Student: Which surface of the target, a PqqD family protein from Pseudomonadota, does this 74-residue minibinder cover?

Target: MDGFMNAVTRFHRPRWVIARVIDDKTVLYQADSGEVFYLEGTAVAMWRWIAERDDFTMDDLAQAMSAAFAGDPDQMRAEIKTFIDDLVEQSLLHIGEAAACR

Starting binder: GEERELSEEEKELLRELKKRPIRILGENKENEIEVETDEEAIYFKRNGKTIFEIPWEELIKMAKELGKIIKRNQ

Folding the sequences together gives this model.
Amino acid sequence: MDGFMNAVTRFHRPRWVIARVIDDKTVLYQADSGEVFYLEGTAVAMWRWIAERDDFTMDDLAQAMSAAFAGDPDQMRAEIKTFIDDLVEQSLLHIGEAAACR
Amino acid sequence: GEERELSEEEKELLRELKKRPIRILGENKENEIEVETDEEAIYFKRNGKTIFEIPWEELIKMAKELGKIIKRNQ
């Protein structure tokens, strides 16, 4: 049983993913797979936060969501991990060094 | 269909889009959202009511914004 990949893992949005936001709804399109994704529930808030930055760690997202939502921190972190894992599996996020540090 | 000014590339993209599954992401499994399609759009429904729809033409616009649809298919 290990936690997330490691504490310094950084995630970024790949080039072939685009979002369409209408009112409170978000649809993602992954042009390499040709797949369309509809985001539900807290995933909308998480993606919106992700879309505002070049890269981030899981801790960055967890802190942002803790500020926005009341609830059990352990449960929230588990939900975040599940969401990130789904995004990576669907190539809506990539792992690695997205940009040079500048 | 509709008498739209879709290029041959756009028609091919639309055909491929209609073959792929549409997925739901988030803590709530896809069981809470039903997905239906017709010739014009994708409809997302909860308890039989459409809560969101997106026309296929909008997905074509998204693909154009990424530059994918401009690739030449031979």

Tutor: Mostly its β-strands. One binder strand pairs with the target backbone from Val36 to Glu40, while a binder helix lies across target Ile18, Arg20 and Tyr29. All the structures and outcomes here are computed predictions, not measurements.

Student: The first candidate combines L25F and I33V. Binder Leu25 rests on target Phe37 and Leu39, and binder Ile33 on target Glu40. Which way does binding move?

Tutor: Predicted binding deteriorates, so the starting design remains the parent, our best so far. Phe25 additionally reaches target Phe83, Asp86, Leu87 and Leu92, while Val33 hardly meets Glu40. Extra contacts need not mean a better fit, though neither substitution is isolated here.

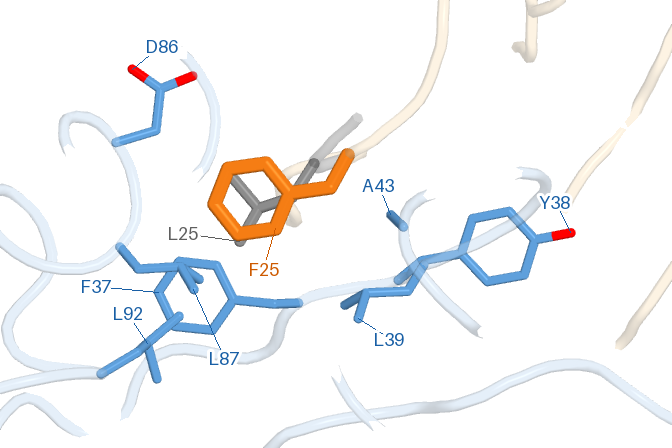
L25F near target Phe37, Leu39 and Leu87, with the old side chain gray, the new one orange and target residues blue. Dashes in these pictures mark polar contacts in a single prediction; a bond that most other predictions lack is treated as absent in the text.

Student: Binder Leu17 lies against target Tyr29. Is L17E bad news for binding?

Tutor: Yes, very bad news in the prediction, which cannot place the binder reliably. Putting a charge where leucine covers an aromatic ring is probably costly.

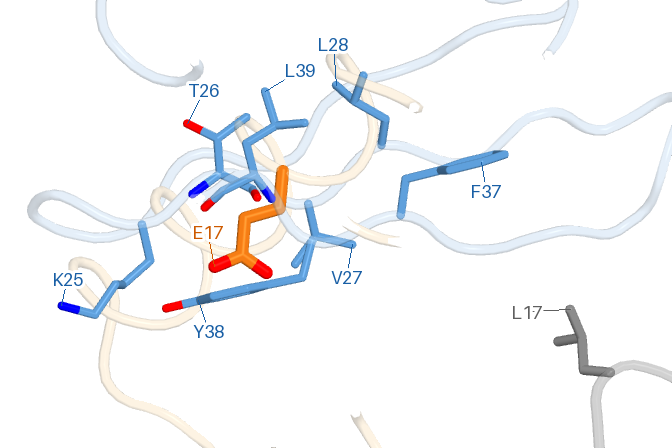
L17E laid onto the parent's pose, with target Val27, Phe37 and Tyr38.

Student: Binder Arg20 hydrogen-bonds to the backbone of target Ser33 and touches Gly34, while binder Ile42 has no lasting contact. Do R20K and I42V favour complex formation?

Tutor: They are predicted to favour it, and both enter the parent. Lys20 keeps the hydrogen bond and leans on target Glu35, perhaps helped by their opposite charges. Val42 stays off the target, and binder Met62 gains target Val27 and Leu28. Either substitution could be responsible.

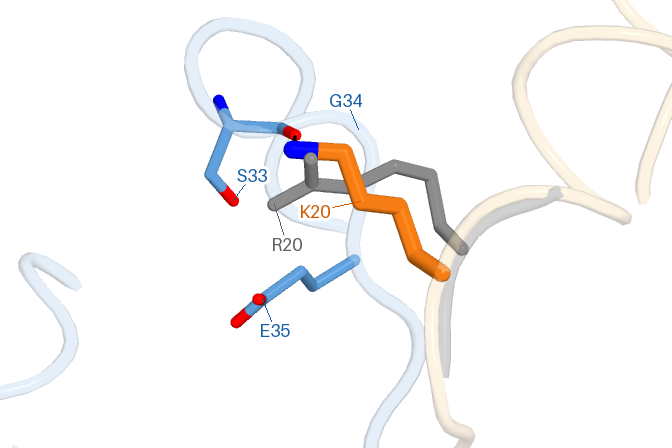
R20K beside target Ser33, Gly34 and Glu35.

Student: Binder Leu25 meets target Phe37 and Leu39. Binder Glu58 and Glu65 form salt bridges with target Arg20, and Glu65 also touches Ile18. With L25F, E58I and E65Y, is the complex more or less stable?

Tutor: Much less stable, as modelled. Phe25 again extends toward target Leu87, Ile58 only grazes target Ile22, and Tyr65 stays on Ile18. Losing both acidic partners of Arg20 is a plausible cause, but the phenylalanine may contribute.

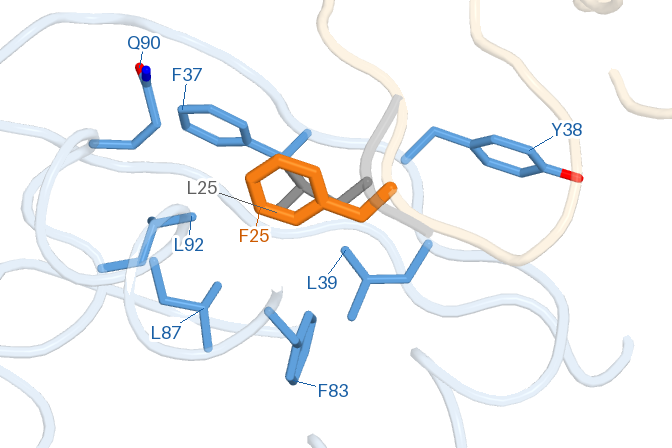
L25F among target Phe37, Leu39, Phe83 and Leu87.

Student: Binder Ile51 skims target Lys25 and Tyr38, and binder Glu65 meets target Ile18 and Arg20. Is I51G with E65N an upgrade or a downgrade?

Tutor: A predicted downgrade. Gly51 holds no contact, and Asn65 loses the salt bridge and most of its contact with Ile18. The missing charge may matter, and glycine may also loosen the binder's strand.

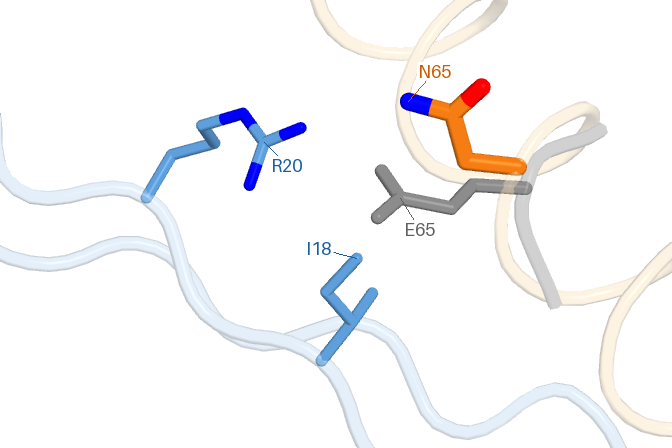
E65N beside target Ile18 and Arg20.

Student: Binder Leu66 touches target Trp16, Val17, Ile18, Tyr29 and Ala31. How does L66A change engagement?

Tutor: It strengthens computed engagement and joins the parent. Ala66 retains only Ile18 and Tyr29. The lost contacts do not explain the gain, but perhaps a smaller side chain lets the helix settle more comfortably.

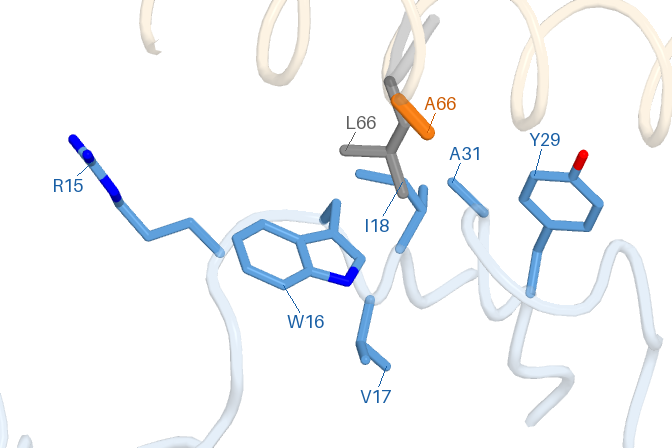
L66A near target Trp16, Ile18 and Tyr29.

Student: Binder Leu17 and Ile22 cover target Tyr29 and Val36 respectively, while binder Thr37 makes no consistent contact. Where do L17I, I22A and T37I take binding?

Tutor: Predicted binding deteriorates sharply, with no dependable bound arrangement. Reshaping one hydrophobic contact while shrinking another may undo this patch, though the blame cannot be divided among the substitutions.

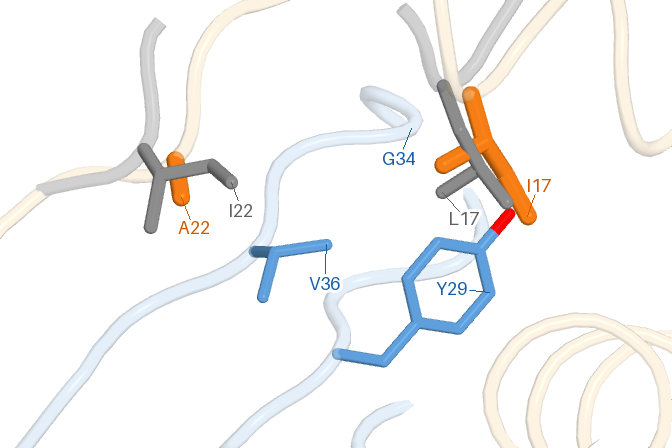
L17I and I22A with target Tyr29, Gly34 and Val36.

Student: In this parent, binder Ile33 just brushes target Glu40. Is I33V alone bad news?

Tutor: No, the prediction is neither good nor bad, and the parent stays. Val33 touches target Tyr38 and Glu40, so either branched side chain seems acceptable. That casts suspicion on L25F in the first candidate, although the parent there is different.

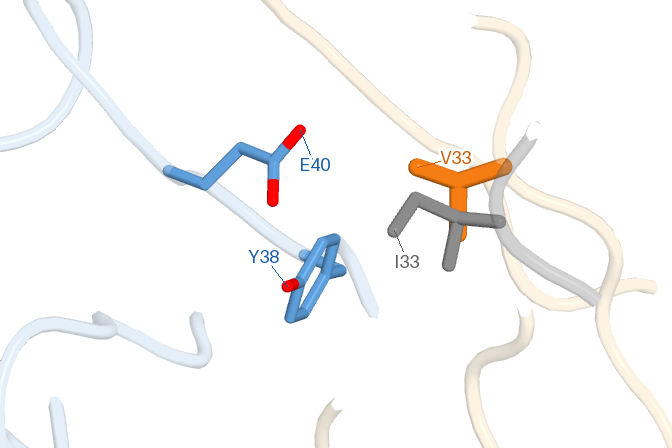
I33V beside target Tyr38 and Glu40.

Student: Binder Lys20 bonds to the backbone of target Ser33 and lies along Glu35. Is complex formation favoured or disfavoured by K20Y?

Tutor: Disfavoured, in the model. Tyr20 keeps the Glu35 contact but loses the hydrogen bond. A flexible, positive side chain probably suits a backbone oxygen and its acidic neighbour better than a ring does.

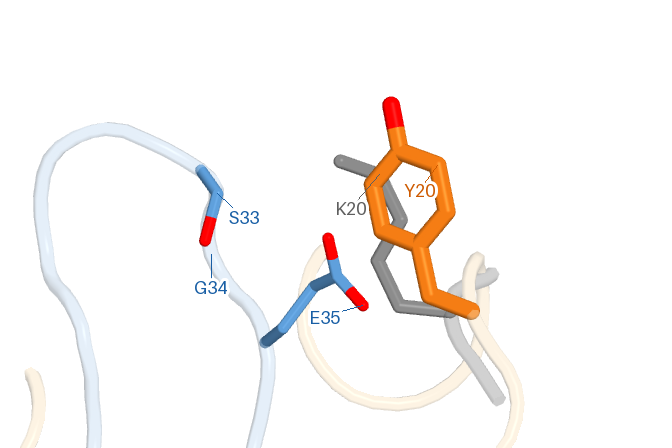
K20Y near target Ser33, Gly34 and Glu35.

Student: Binder Phe44 sits against target Tyr38. Does F44L make the complex more or less stable?

Tutor: Less stable, by prediction. Leu44 still reaches Tyr38, and binder Arg23 even gains a hydrogen bond to target Gln90. A broad aromatic ring likely fits the tyrosine better than leucine does.

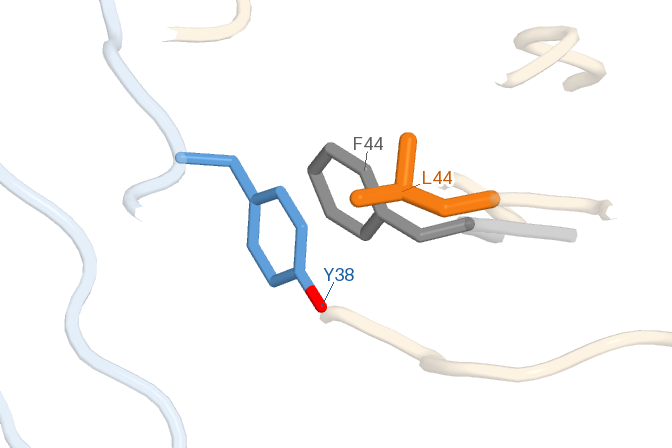
F44L against target Tyr38.

Student: Binder Pro21 grazes target Val36, and binder Glu58 pairs with target Arg20. Upgrade or downgrade for P21Y with E58D?

Tutor: A large predicted downgrade. Tyr21 only skims target Glu35 and Val36, and Asp58 loses the salt bridge. Aspartate keeps the charge but is one carbon shorter, so it probably cannot reach. Replacing proline may also alter the binder's loop.

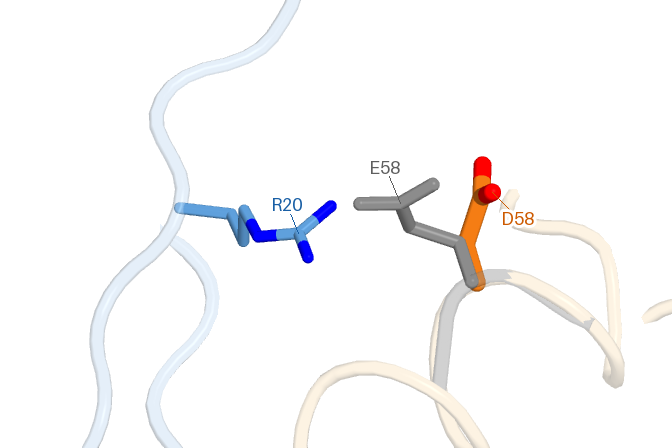
E58D with target Arg20.

Student: Back at binder Leu17, on target Tyr29, what does L17S do to engagement?

Tutor: It greatly weakens modelled engagement. Ser17 has no persistent target contact. Being small and polar, it presumably cannot supply the hydrophobic cover that leucine gives the ring.

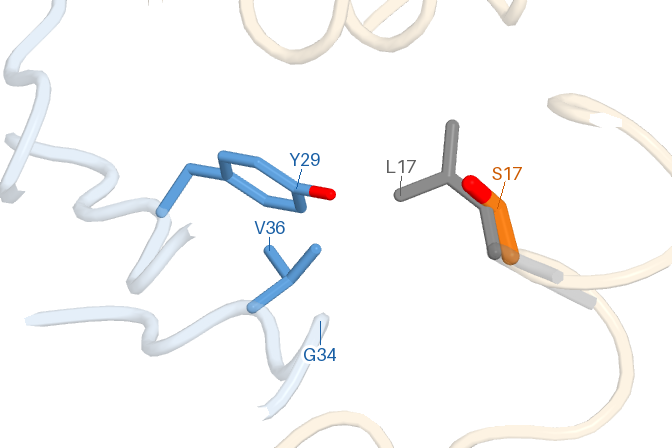
L17S with target Tyr29, Gly34 and Val36.

Student: And which way does binding go if L17F replaces that same leucine on target Tyr29?

Tutor: Predicted binding deteriorates, though less than with serine or glutamate. Phe17 keeps Tyr29 and adds target Val36. Hydrophobic character seems to be only part of the requirement, with leucine's size and shape fitting better.

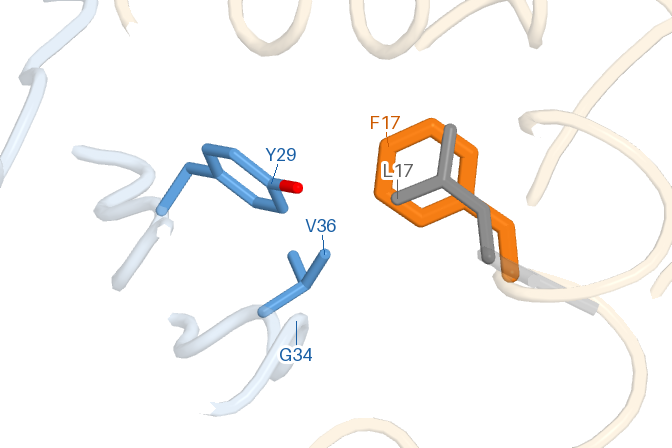
L17F with target Tyr29, Gly34 and Val36.

Student: Binder Ile22 meets target Val36, and binder Phe44 meets target Tyr38. Binder Met62 spans target Ile18, Ala19, Arg20, Val27, Leu28 and Tyr29. Are I22L, F44I and M62A together bad news?

Tutor: Yes, the expected loss is large. Leu22 touches Val36 and Tyr38, and Ile44 stays on Tyr38, but Ala62 keeps only Ile18 and Tyr29. Binder Glu65 also loses its salt bridge. Emptying the methionine's space probably hurts, as may removing the ring at 44.

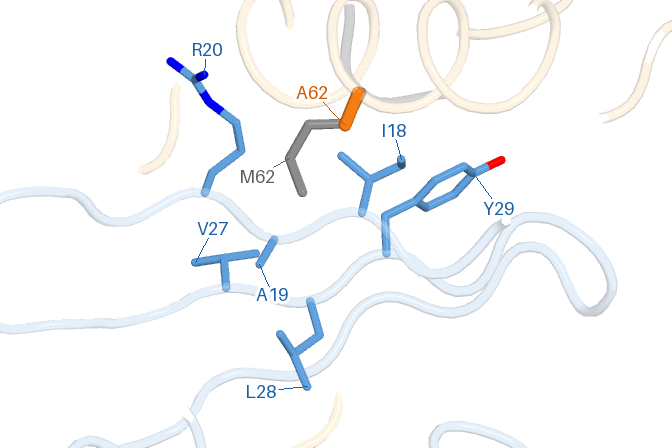
M62A among target Ile18, Arg20, Val27 and Tyr29.

Student: Does K20A favour complex formation, given binder Lys20's contacts with target Ser33 and Glu35?

Tutor: It is predicted to disfavour it. Ala20 loses the hydrogen bond and scarcely reaches target Gly34 and Glu35. Like the tyrosine result, this suggests a preference for a long, positive hydrogen-bond donor.

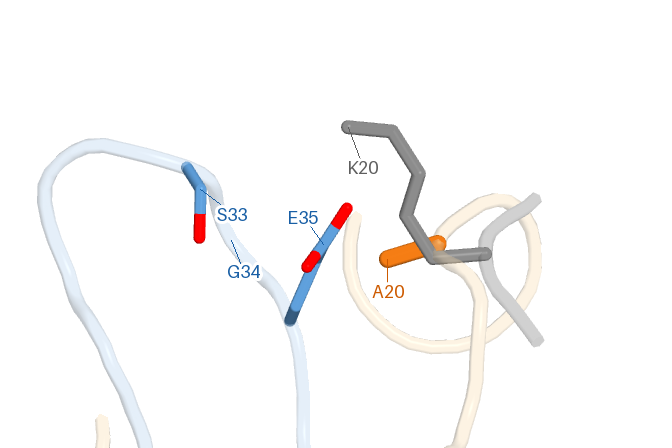
K20A near target Ser33, Gly34 and Glu35.

Student: Binder Ile22 rests on target Val36, and binder Ala66 on target Ile18 and Tyr29. With I22T and A66R, is the complex more or less stable?

Tutor: Far less stable, as computed, and the binder's placement becomes uncertain. Threonine brings polarity to a hydrophobic contact, while arginine puts bulk and charge where alanine outperforms leucine. Either could be disruptive.

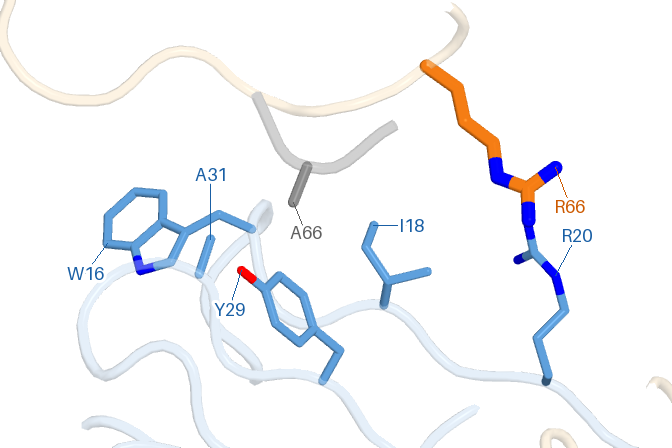
A66R laid onto the parent's pose, near target Trp16, Ile18 and Tyr29.

Student: Binder Met62 lies across the target strands carrying Ile18 and Tyr29. Is M62W an upgrade or a downgrade?

Tutor: A steep downgrade in predicted binding. Trp62 keeps target Ile18, Arg20, Val27 and Tyr29 but loses Ala19 and Leu28. Its rigid rings probably cannot nestle where flexible methionine does.

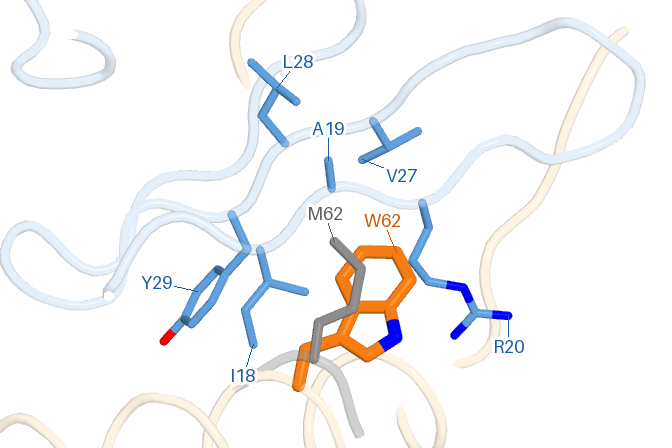
M62W among target Ile18, Ala19, Leu28 and Tyr29.

Student: Binder Ile33 and Lys61 lightly touch target Glu40 and Arg20 respectively, and binder Gly67 has no regular contact. How do I33V, K61N and G67L change engagement?

Tutor: They strengthen predicted engagement, and all are kept. Val33 rests on target Tyr38, Asn61 only brushes Arg20, and Leu67 stays off the target, while binder Leu25 loses its backbone bond to Glu40. These contacts do not explain the gain. Since I33V alone is about neutral, the other substitutions probably contribute, perhaps with leucine steadying the helix better than glycine.

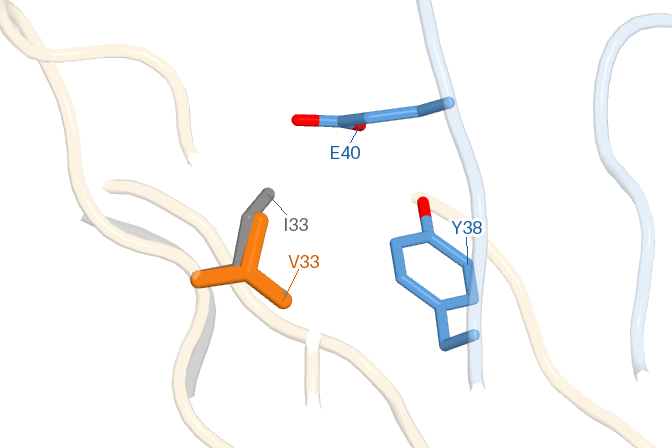
I33V with target Tyr38 and Glu40.

Student: Which design comes out best overall?

Tutor: That one. It carries R20K, I33V, I42V, K61N, L66A and G67L, has a confidently modelled interface, and is predicted to bind far better than the start.

Its sequence: GEERELSEEEKELLRELKKKPIRILGENKENEVEVETDEEAVYFKRNGKTIFEIPWEELINMAKEALKIIKRNQ

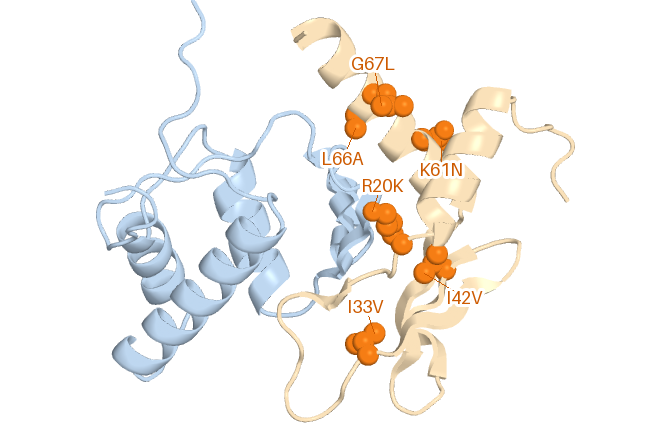
The whole final complex, with the target pale blue, the binder pale orange and side chains that differ from the start as orange spheres.

Student: So what does this target want from a binder?

Tutor: The predictions favour closely fitted hydrophobic side chains around a strand pairing, made here by the backbones of binder Arg23 and Leu25 with target Val36 and Tyr38. The clearest preferences in the binder are leucine at 17 against target Tyr29, phenylalanine at 44 against target Tyr38, and flexible methionine at 62 with small alanine at 66 over target Ile18 and Tyr29.

For polar contacts, they favour binder Lys20 reaching the backbone of target Ser33. Glutamates at 58 and 65 also seem useful for pairing with target Arg20, though that evidence comes only from combined substitutions.

They argue against polar residues at binder position 17, against losing the hydrogen bond at 20, and against added bulk at 17, 62, 66 and probably 25. On this surface, a side chain's fit appears to matter more than how many residues it touches.